Student: A tryptophan sits on a strand of the target, a DUF1579 domain-containing protein, surrounded by other aromatic rings. How does this 64-residue minibinder meet it?

The target sequence is: MAEQAAAPAEPAGASPQKPCSSEQHRQFDFWIGDWTVTQNGQPAGANTIELRHDGCVLSEAWTSVSGWSGSSLNVYDQASGRWHQTWVDASGVLLLLDGGFTDGHMVLSGTRAGPDGREVMNRIRWTPNADGSVRQHWQTSADGKSWTTVFDGQYVRVR

The starting binder is: MDEFIKKHLRKLKEIFDKNDFTDEQKKRIIKNVFRTHFFNYGPDEKEIDEEVDEMFKYVEEKLK

Predicted starting complex, target first:
């Protein structure tokens, strides 16, 4: 085995590419901001989404109108080619979602057992609108065919 | 009903007292605030609506 098979190597001393710089890493950037969130014209809460860790993570800090709160971390996992969200909140919920950006929407989904032990599918779709607002549409399903809306939020930037 | 839920319902009562919401609007706000709670305890719409109704009754009847 000859080490002398000397195709030119990469230039010595080149800096690594900046992590999290791909186009896919920016697919959720439309959600970055400080938001007032309503549903059907009624107050729901406030949400702050920040880009952290040199562009690798979108962090969410949600506070409802009652002060109930939760947080998420959102990443494009390059190894899987999928977006993932981990949500945790003041009700002690852990929600794990994955998916991707398709047809102008970020769509993340995951399955959890309901109170009767049957699995419930969760699907959340984020839609950036031309005016800079965002719609967050959260649905659940028992069978993947019929979907019930559990939250349909309109995000408007605080200014 | 546990004390965590009651804490947040007391805060919602303050908001409801300052605003002229309909009963349906109040129930929608309760549902929004507790949306992931319902994921743990009642993910189908009927069970969620029954729990929301119970919370609404607590606000209207017990928190006067």

Tutor: That is target W138, and binder R35 and T36 rest against it from helix 2, while helix 1 lies along target V65, S66 and W68. Every structure and every effect on binding here is computed rather than measured.

Student: With the start as our reference, explain what F21Y and P43F do to binding.

Tutor: They greatly enhance predicted binding, and this mutant becomes the reference. Both replacements are in binder loops. Y21 keeps the old ring's contact with target P43, whereas F43 gives up the proline's contact with target V120 and finds no steady partner. Binder F39 gains target V93 and binder E45 leaves target T148, but these shifts hardly explain so large a gain.

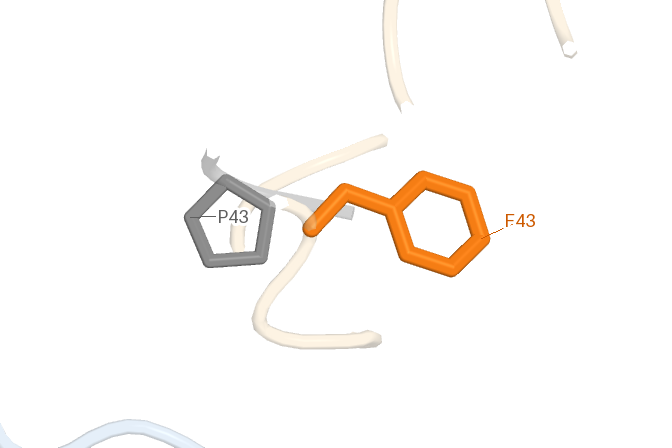
P43F is shown with the old binder laid onto the new pose, old side chain gray and new orange; target residues, blue in other close-ups, are too distant to draw. The close-ups each come from a single predicted structure, whose polar contacts are dashed; the description keeps to bonds found in a majority of the models.

Student: Is the effect of L12R with V33K on affinity positive, negative or null?

Tutor: Strongly negative in the prediction, so the reference stays. Binder L12 on helix 1 and V33 on helix 2 both touch target S66, and the mutant cannot be placed reliably. Long, positive side chains may crowd that target loop.

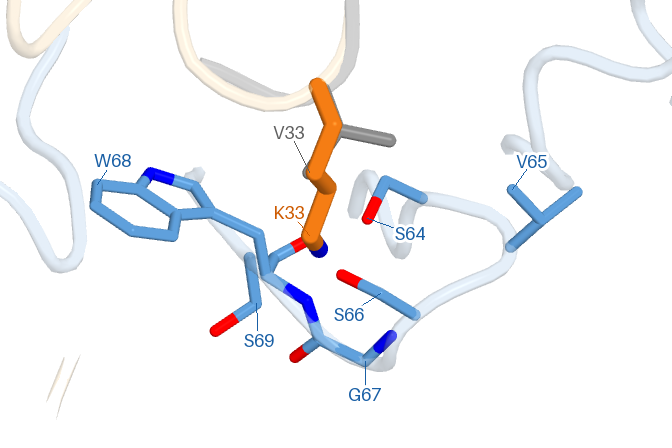
V33K is laid onto the earlier pose beside target S64, V65, S66 and W68.

Student: What happens to binding if we go with R28Q and F43L?

Tutor: It is predicted to improve greatly, and both replacements enter the reference. On helix 2, R28 hydrogen-bonds to target Q42; Q28 bonds instead to target N40 and lies against both. The shorter, neutral amide may fit this polar edge better, though L43, now grazing target T140 and T148, could share the credit.

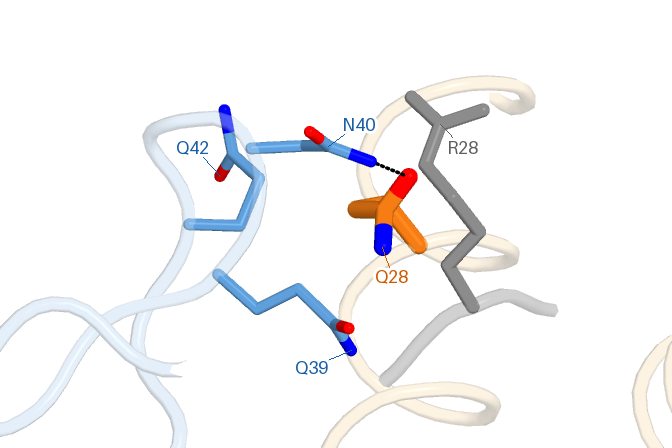
R28Q is shown with target Q39, N40 and Q42.

Student: True or false: N32Y, R35I and N40F together strengthen binding.

Tutor: False; modelled binding gets much weaker. Binder N32 hydrogen-bonds to the backbone of target Q39, Q42 and P43, and Y32 keeps only a bond to the Q39 side chain. I35 loses target W62 and F151, and F40 cannot make the asparagine's bond to target R112. Binder Q28 also releases target N40. Lost polar pairing along helix 2 plausibly outweighs the new contacts.

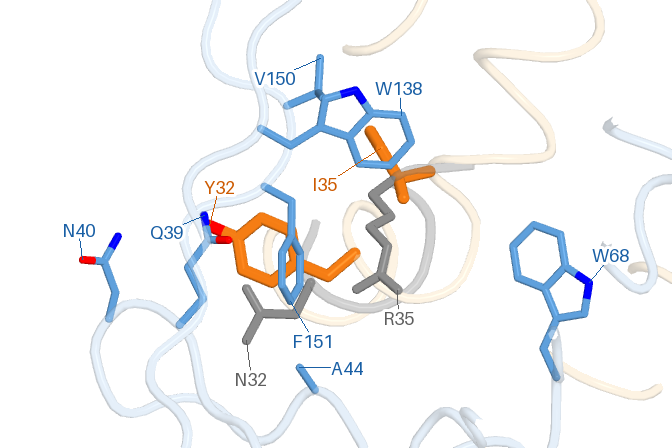
N32Y and R35I are shown with target Q39, W138, V150 and F151.

Student: Say whether H8S, Q25F and T36N hurt or help.

Tutor: They hurt predicted binding badly, leaving no trustworthy placement. In the reference, H8 hydrogen-bonds to target S66, Q25 leans on target Q42, and T36 bonds to target D89 and S91. Separate patches change at once, so no single replacement can be blamed.

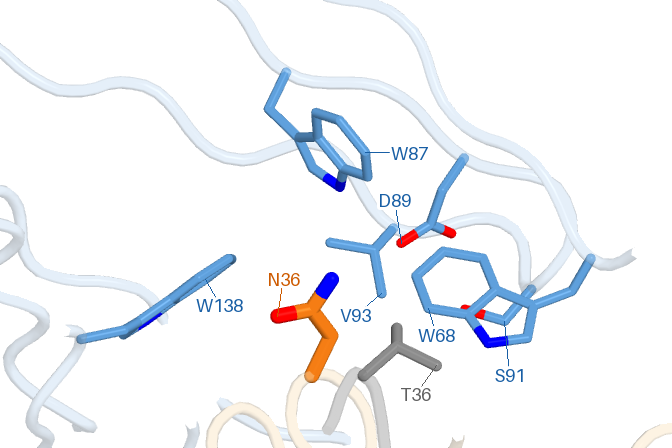
T36N is laid onto the earlier pose among target W68, D89, S91 and W138.

Student: Explain what N32S and R35M do.

Tutor: They leave computed binding about unchanged, and are not kept. S32 loses the asparagine's hydrogen bonds but touches target A44 and F151. M35 covers target W62, W138 and F151 just as arginine does. This suggests that neither those bonds nor the positive charge is indispensable.

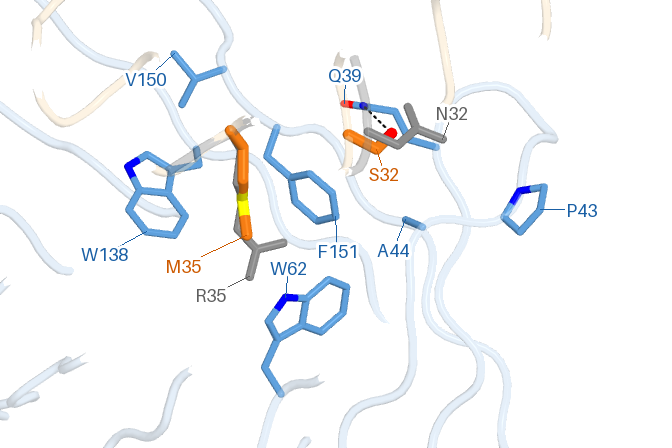
N32S and R35M are shown with target A44, W62, W138 and F151.

Student: Is the effect of F4S, R35E and L43P positive, negative or null?

Tutor: Negative for predicted affinity, by a wide margin. S4 abandons the ring's contacts with target W68, A90 and S91. E35 keeps target W138 and F151 but loses W62. Removing the ring and setting a carboxylate against aromatic faces may both cost, despite a new backbone hydrogen bond from binder P43 to target T148.

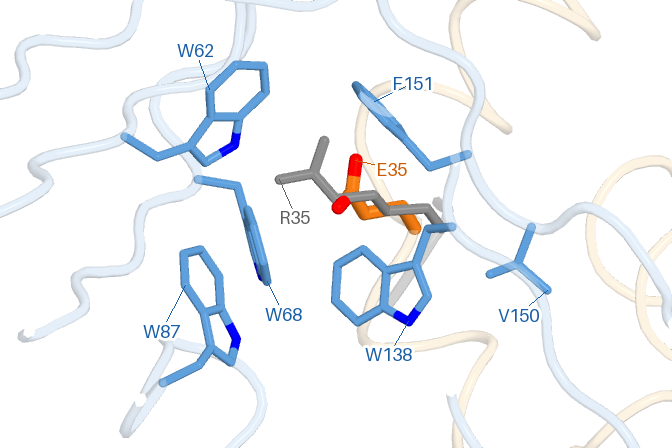
R35E is shown with target W62, W138 and F151.

Student: What happens with I15V, T36M and Y41F?

Tutor: Binding is expected to weaken. V15 still meets target V65, but F41 only brushes target P115, where the tyrosine rests. M36 reaches target W138 and V150, giving up the threonine's contact with target W68 and its bonds to target D89 and S91. Perhaps the new packing repays too little.

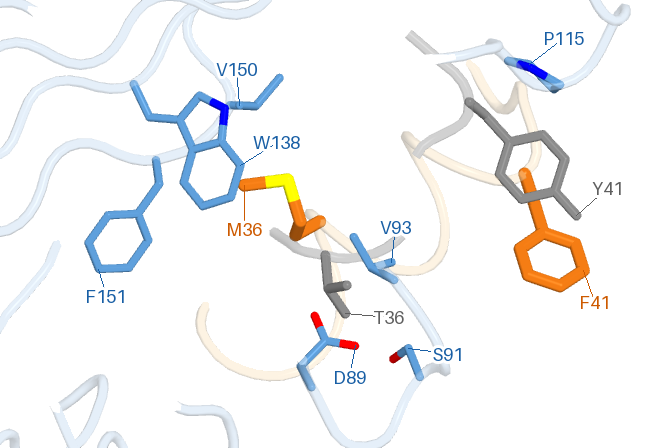
T36M and Y41F are shown with target D89, S91, P115 and W138.

Student: True or false: F39Y with I48V strengthens binding.

Tutor: False; predicted binding falls sharply. Y39 retains the phenylalanine's contacts with target V93 and W138, and adds target L95 and a hydrogen bond to target W87. Binder position 48, on helix 3, scarcely reaches the target either way. The contacts don't explain the loss, though burying a hydroxyl can cost more than its bond returns.

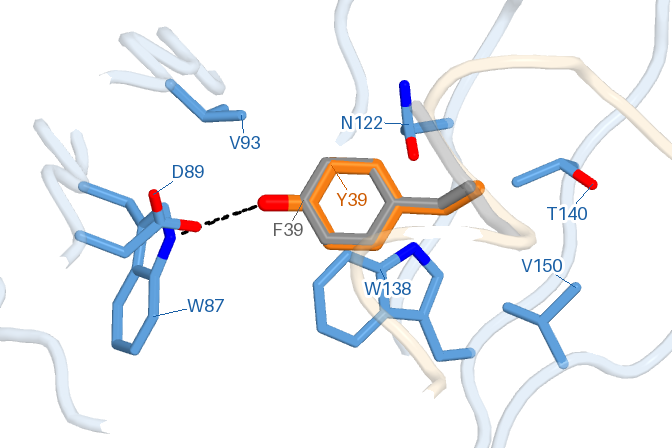
F39Y is shown with target W87, V93 and W138.

Student: Do L12F and I29R hurt or help?

Tutor: They hurt severely in the prediction, and no dependable complex emerges. In the reference, L12 sits against target S66, and I29 against target Q42 and P43. Larger side chains may not fit there, though neither replacement is seen alone.

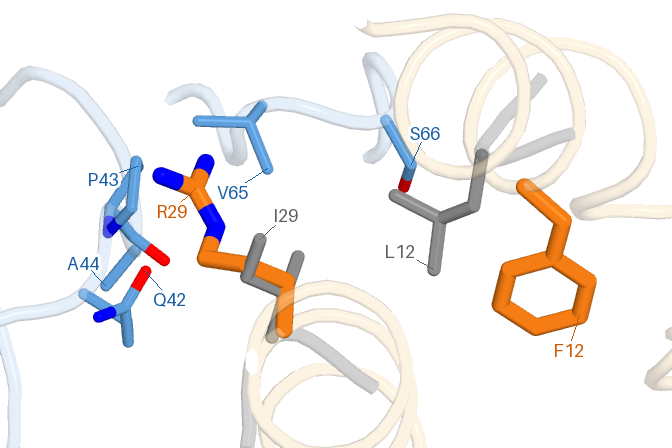
I29R and L12F are laid onto the earlier pose near target Q42, P43, V65 and S66.

Student: Explain what R35A, T36F and F39A do to binding.

Tutor: They enhance modelled binding, and this mutant becomes the reference. F36 exchanges the threonine's hydrogen bonds for a nest of target tryptophans: W62, W68, W87 and W138. Its binder neighbours shrink, with A35 keeping only target F151, and A39 touching target W138 and V150 rather than V93 and W138. The alanines may make room for the ring, but the gain belongs to the combination.

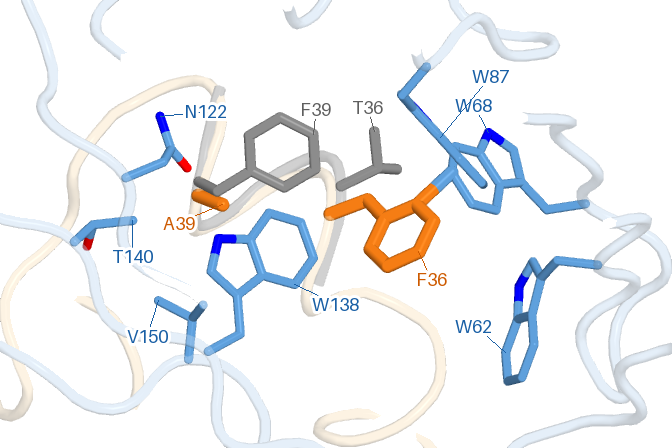
F39A and T36F are shown with target W62, W68, W87, W138 and V150.

Student: Is the effect of V33D and F36E positive, negative or null?

Tutor: Roughly null for computed affinity, so the reference holds. E36 keeps target W68 and W138, loses W62 and W87, and approaches the like charge of target D89. Meanwhile D33 hydrogen-bonds to target S64, S66 and the backbone of V65 and S66, which valine only skims. Those bonds may offset a loss at binder position 36.

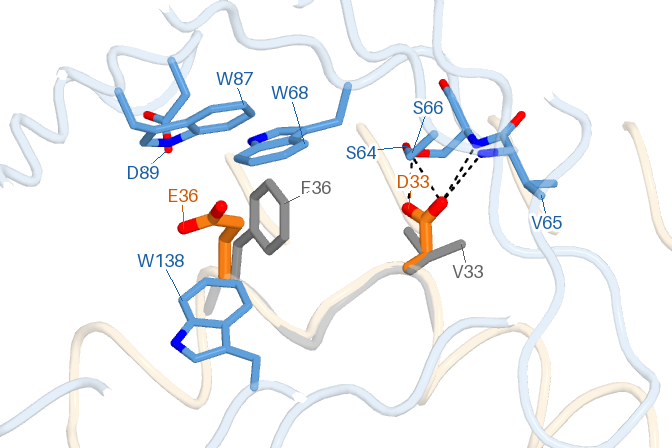
F36E and V33D are shown with target S64, S66, W68, D89 and W138.

Student: What happens if we take F4I, H8Y and A35V?

Tutor: Nothing much; predicted binding is about the same, and none is carried forward. I4 keeps target S91 but loses W68. Y8 lacks the histidine's bonds to target S66, yet lies along target S66, G67 and W68. V35 adds target W138 and V150, so packing may compensate for the missing bonds.

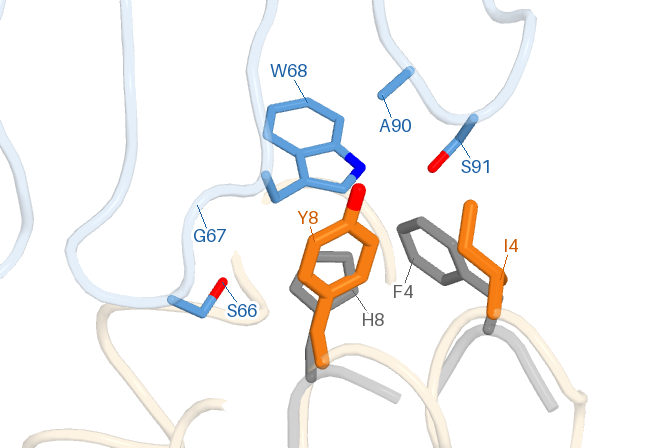
H8Y and F4I are shown with target S66, G67, W68 and S91.

Student: True or false: H8V with N32F strengthens binding.

Tutor: False; it is expected to be far weaker. V8 hardly reaches target S66, losing the histidine's bonds and its contact with target W68. F32 spreads over target Q39, Q42, P43, A44 and F151 without the asparagine's bonds, while binder Q28 loses its packing nearby. The ring may be too bulky for that edge.

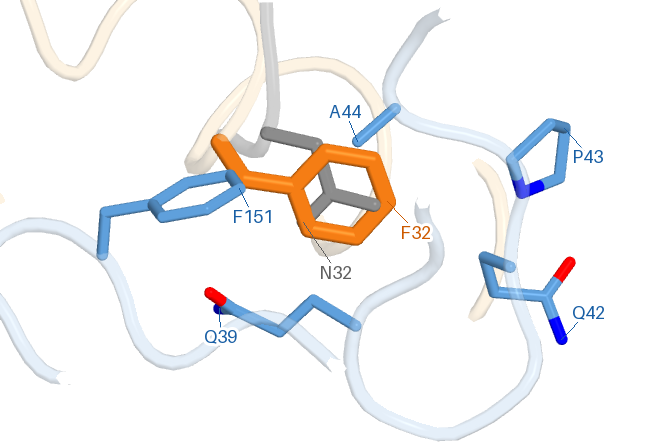
N32F is shown with target Q39, Q42, P43, A44 and F151.

Student: Say whether A39P and Y41W hurt or help.

Tutor: They hurt computed binding. P39 adds target T140 to the alanine's contacts, and W41 adds target D116 while staying on target P115, so the contacts alone don't account for it. Proline lacks a backbone amide hydrogen and may distort helix 2.

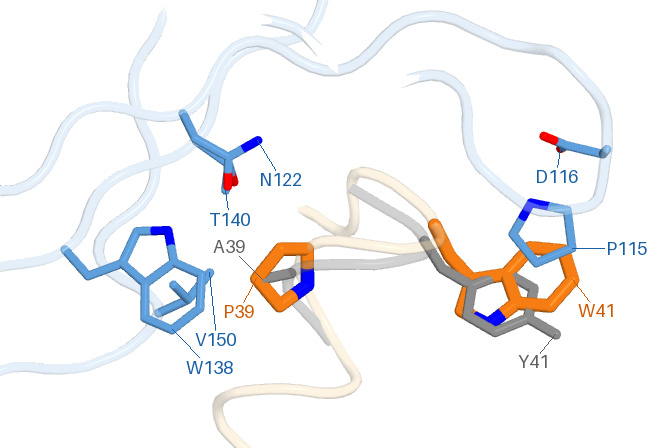
A39P and Y41W are shown with target P115, D116, W138 and T140.

Student: Explain the effect of Y21E, Q25T and E45Y.

Tutor: They leave predicted binding essentially unchanged, and the reference stays. E21 loses the tyrosine's faint touch on target Q42 and P43, while T25 preserves the glutamine's contact with target Q42. On helix 3, where glutamate only grazes target T148, Y45 lies against target T148 and T149 and bonds to the latter's backbone. These peripheral changes may cancel or simply matter little.

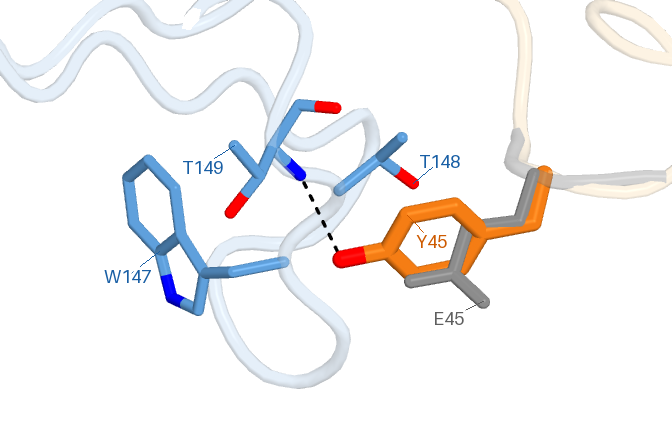
E45Y is shown with target W147, T148 and T149.

Student: Is the effect of F4I, H8I and A39K positive, negative or null?

Tutor: Strongly negative for modelled affinity. I4 again loses target W68, and I8 touches it but forfeits the bonds to target S66. K39 stays on target W138, leaves V150 and forms a salt bridge with target D89, which may not repay burying its charge. Since F4I also appears in a neutral mutant, the other replacements are the likelier causes.

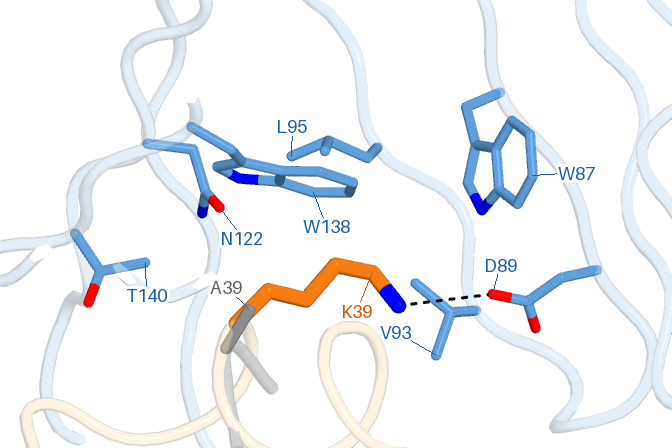
A39K is shown with target W87, D89, V93 and W138.

Student: Which design ranks highest overall?

Tutor: The current reference, predicted to bind far better than the start. It carries F21Y, R28Q, R35A, T36F, F39A and P43L.

Its sequence is: MDEFIKKHLRKLKEIFDKNDYTDEQKKQIIKNVFAFHFANYGLDEKEIDEEVDEMFKYVEEKLK

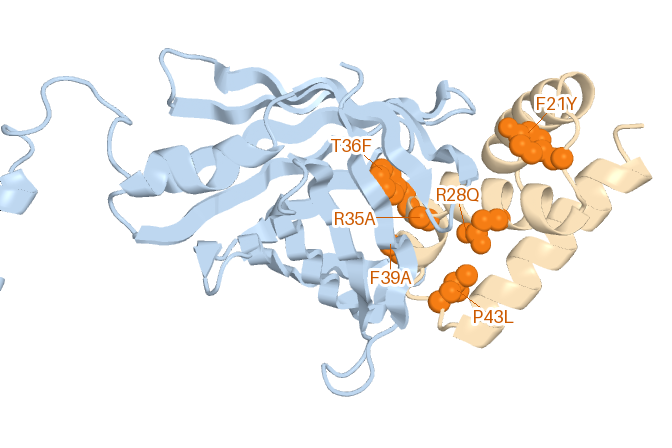
The whole final complex is shown with the target pale blue, the binder pale orange and the side chains that differ from the start as orange spheres.

Student: So what does this target want from a binder?

Tutor: Every mutant combines replacements, so single-position advice is inference. The predictions favor helix 2 setting F36 among the target's tryptophans, flanked by small nonpolar residues at binder positions 35 and 39. Glutamate at 36 holds level when paired with aspartate at 33.

Along target Q39 to P43, they favor compact polar side chains: glutamine at binder 28, and asparagine or possibly serine at 32. Binder N40 and Y41 hold target R112 and P115. On helix 1, they favor a ring at 8, histidine or tyrosine, against target S66 and W68, with a hydrophobic residue at 4.

They disfavor mutants with aromatics at binder 32, larger residues at 12 and 29, lysine at 33, or tyrosine, proline or lysine at 39, even where those bring a new hydrogen bond or salt bridge.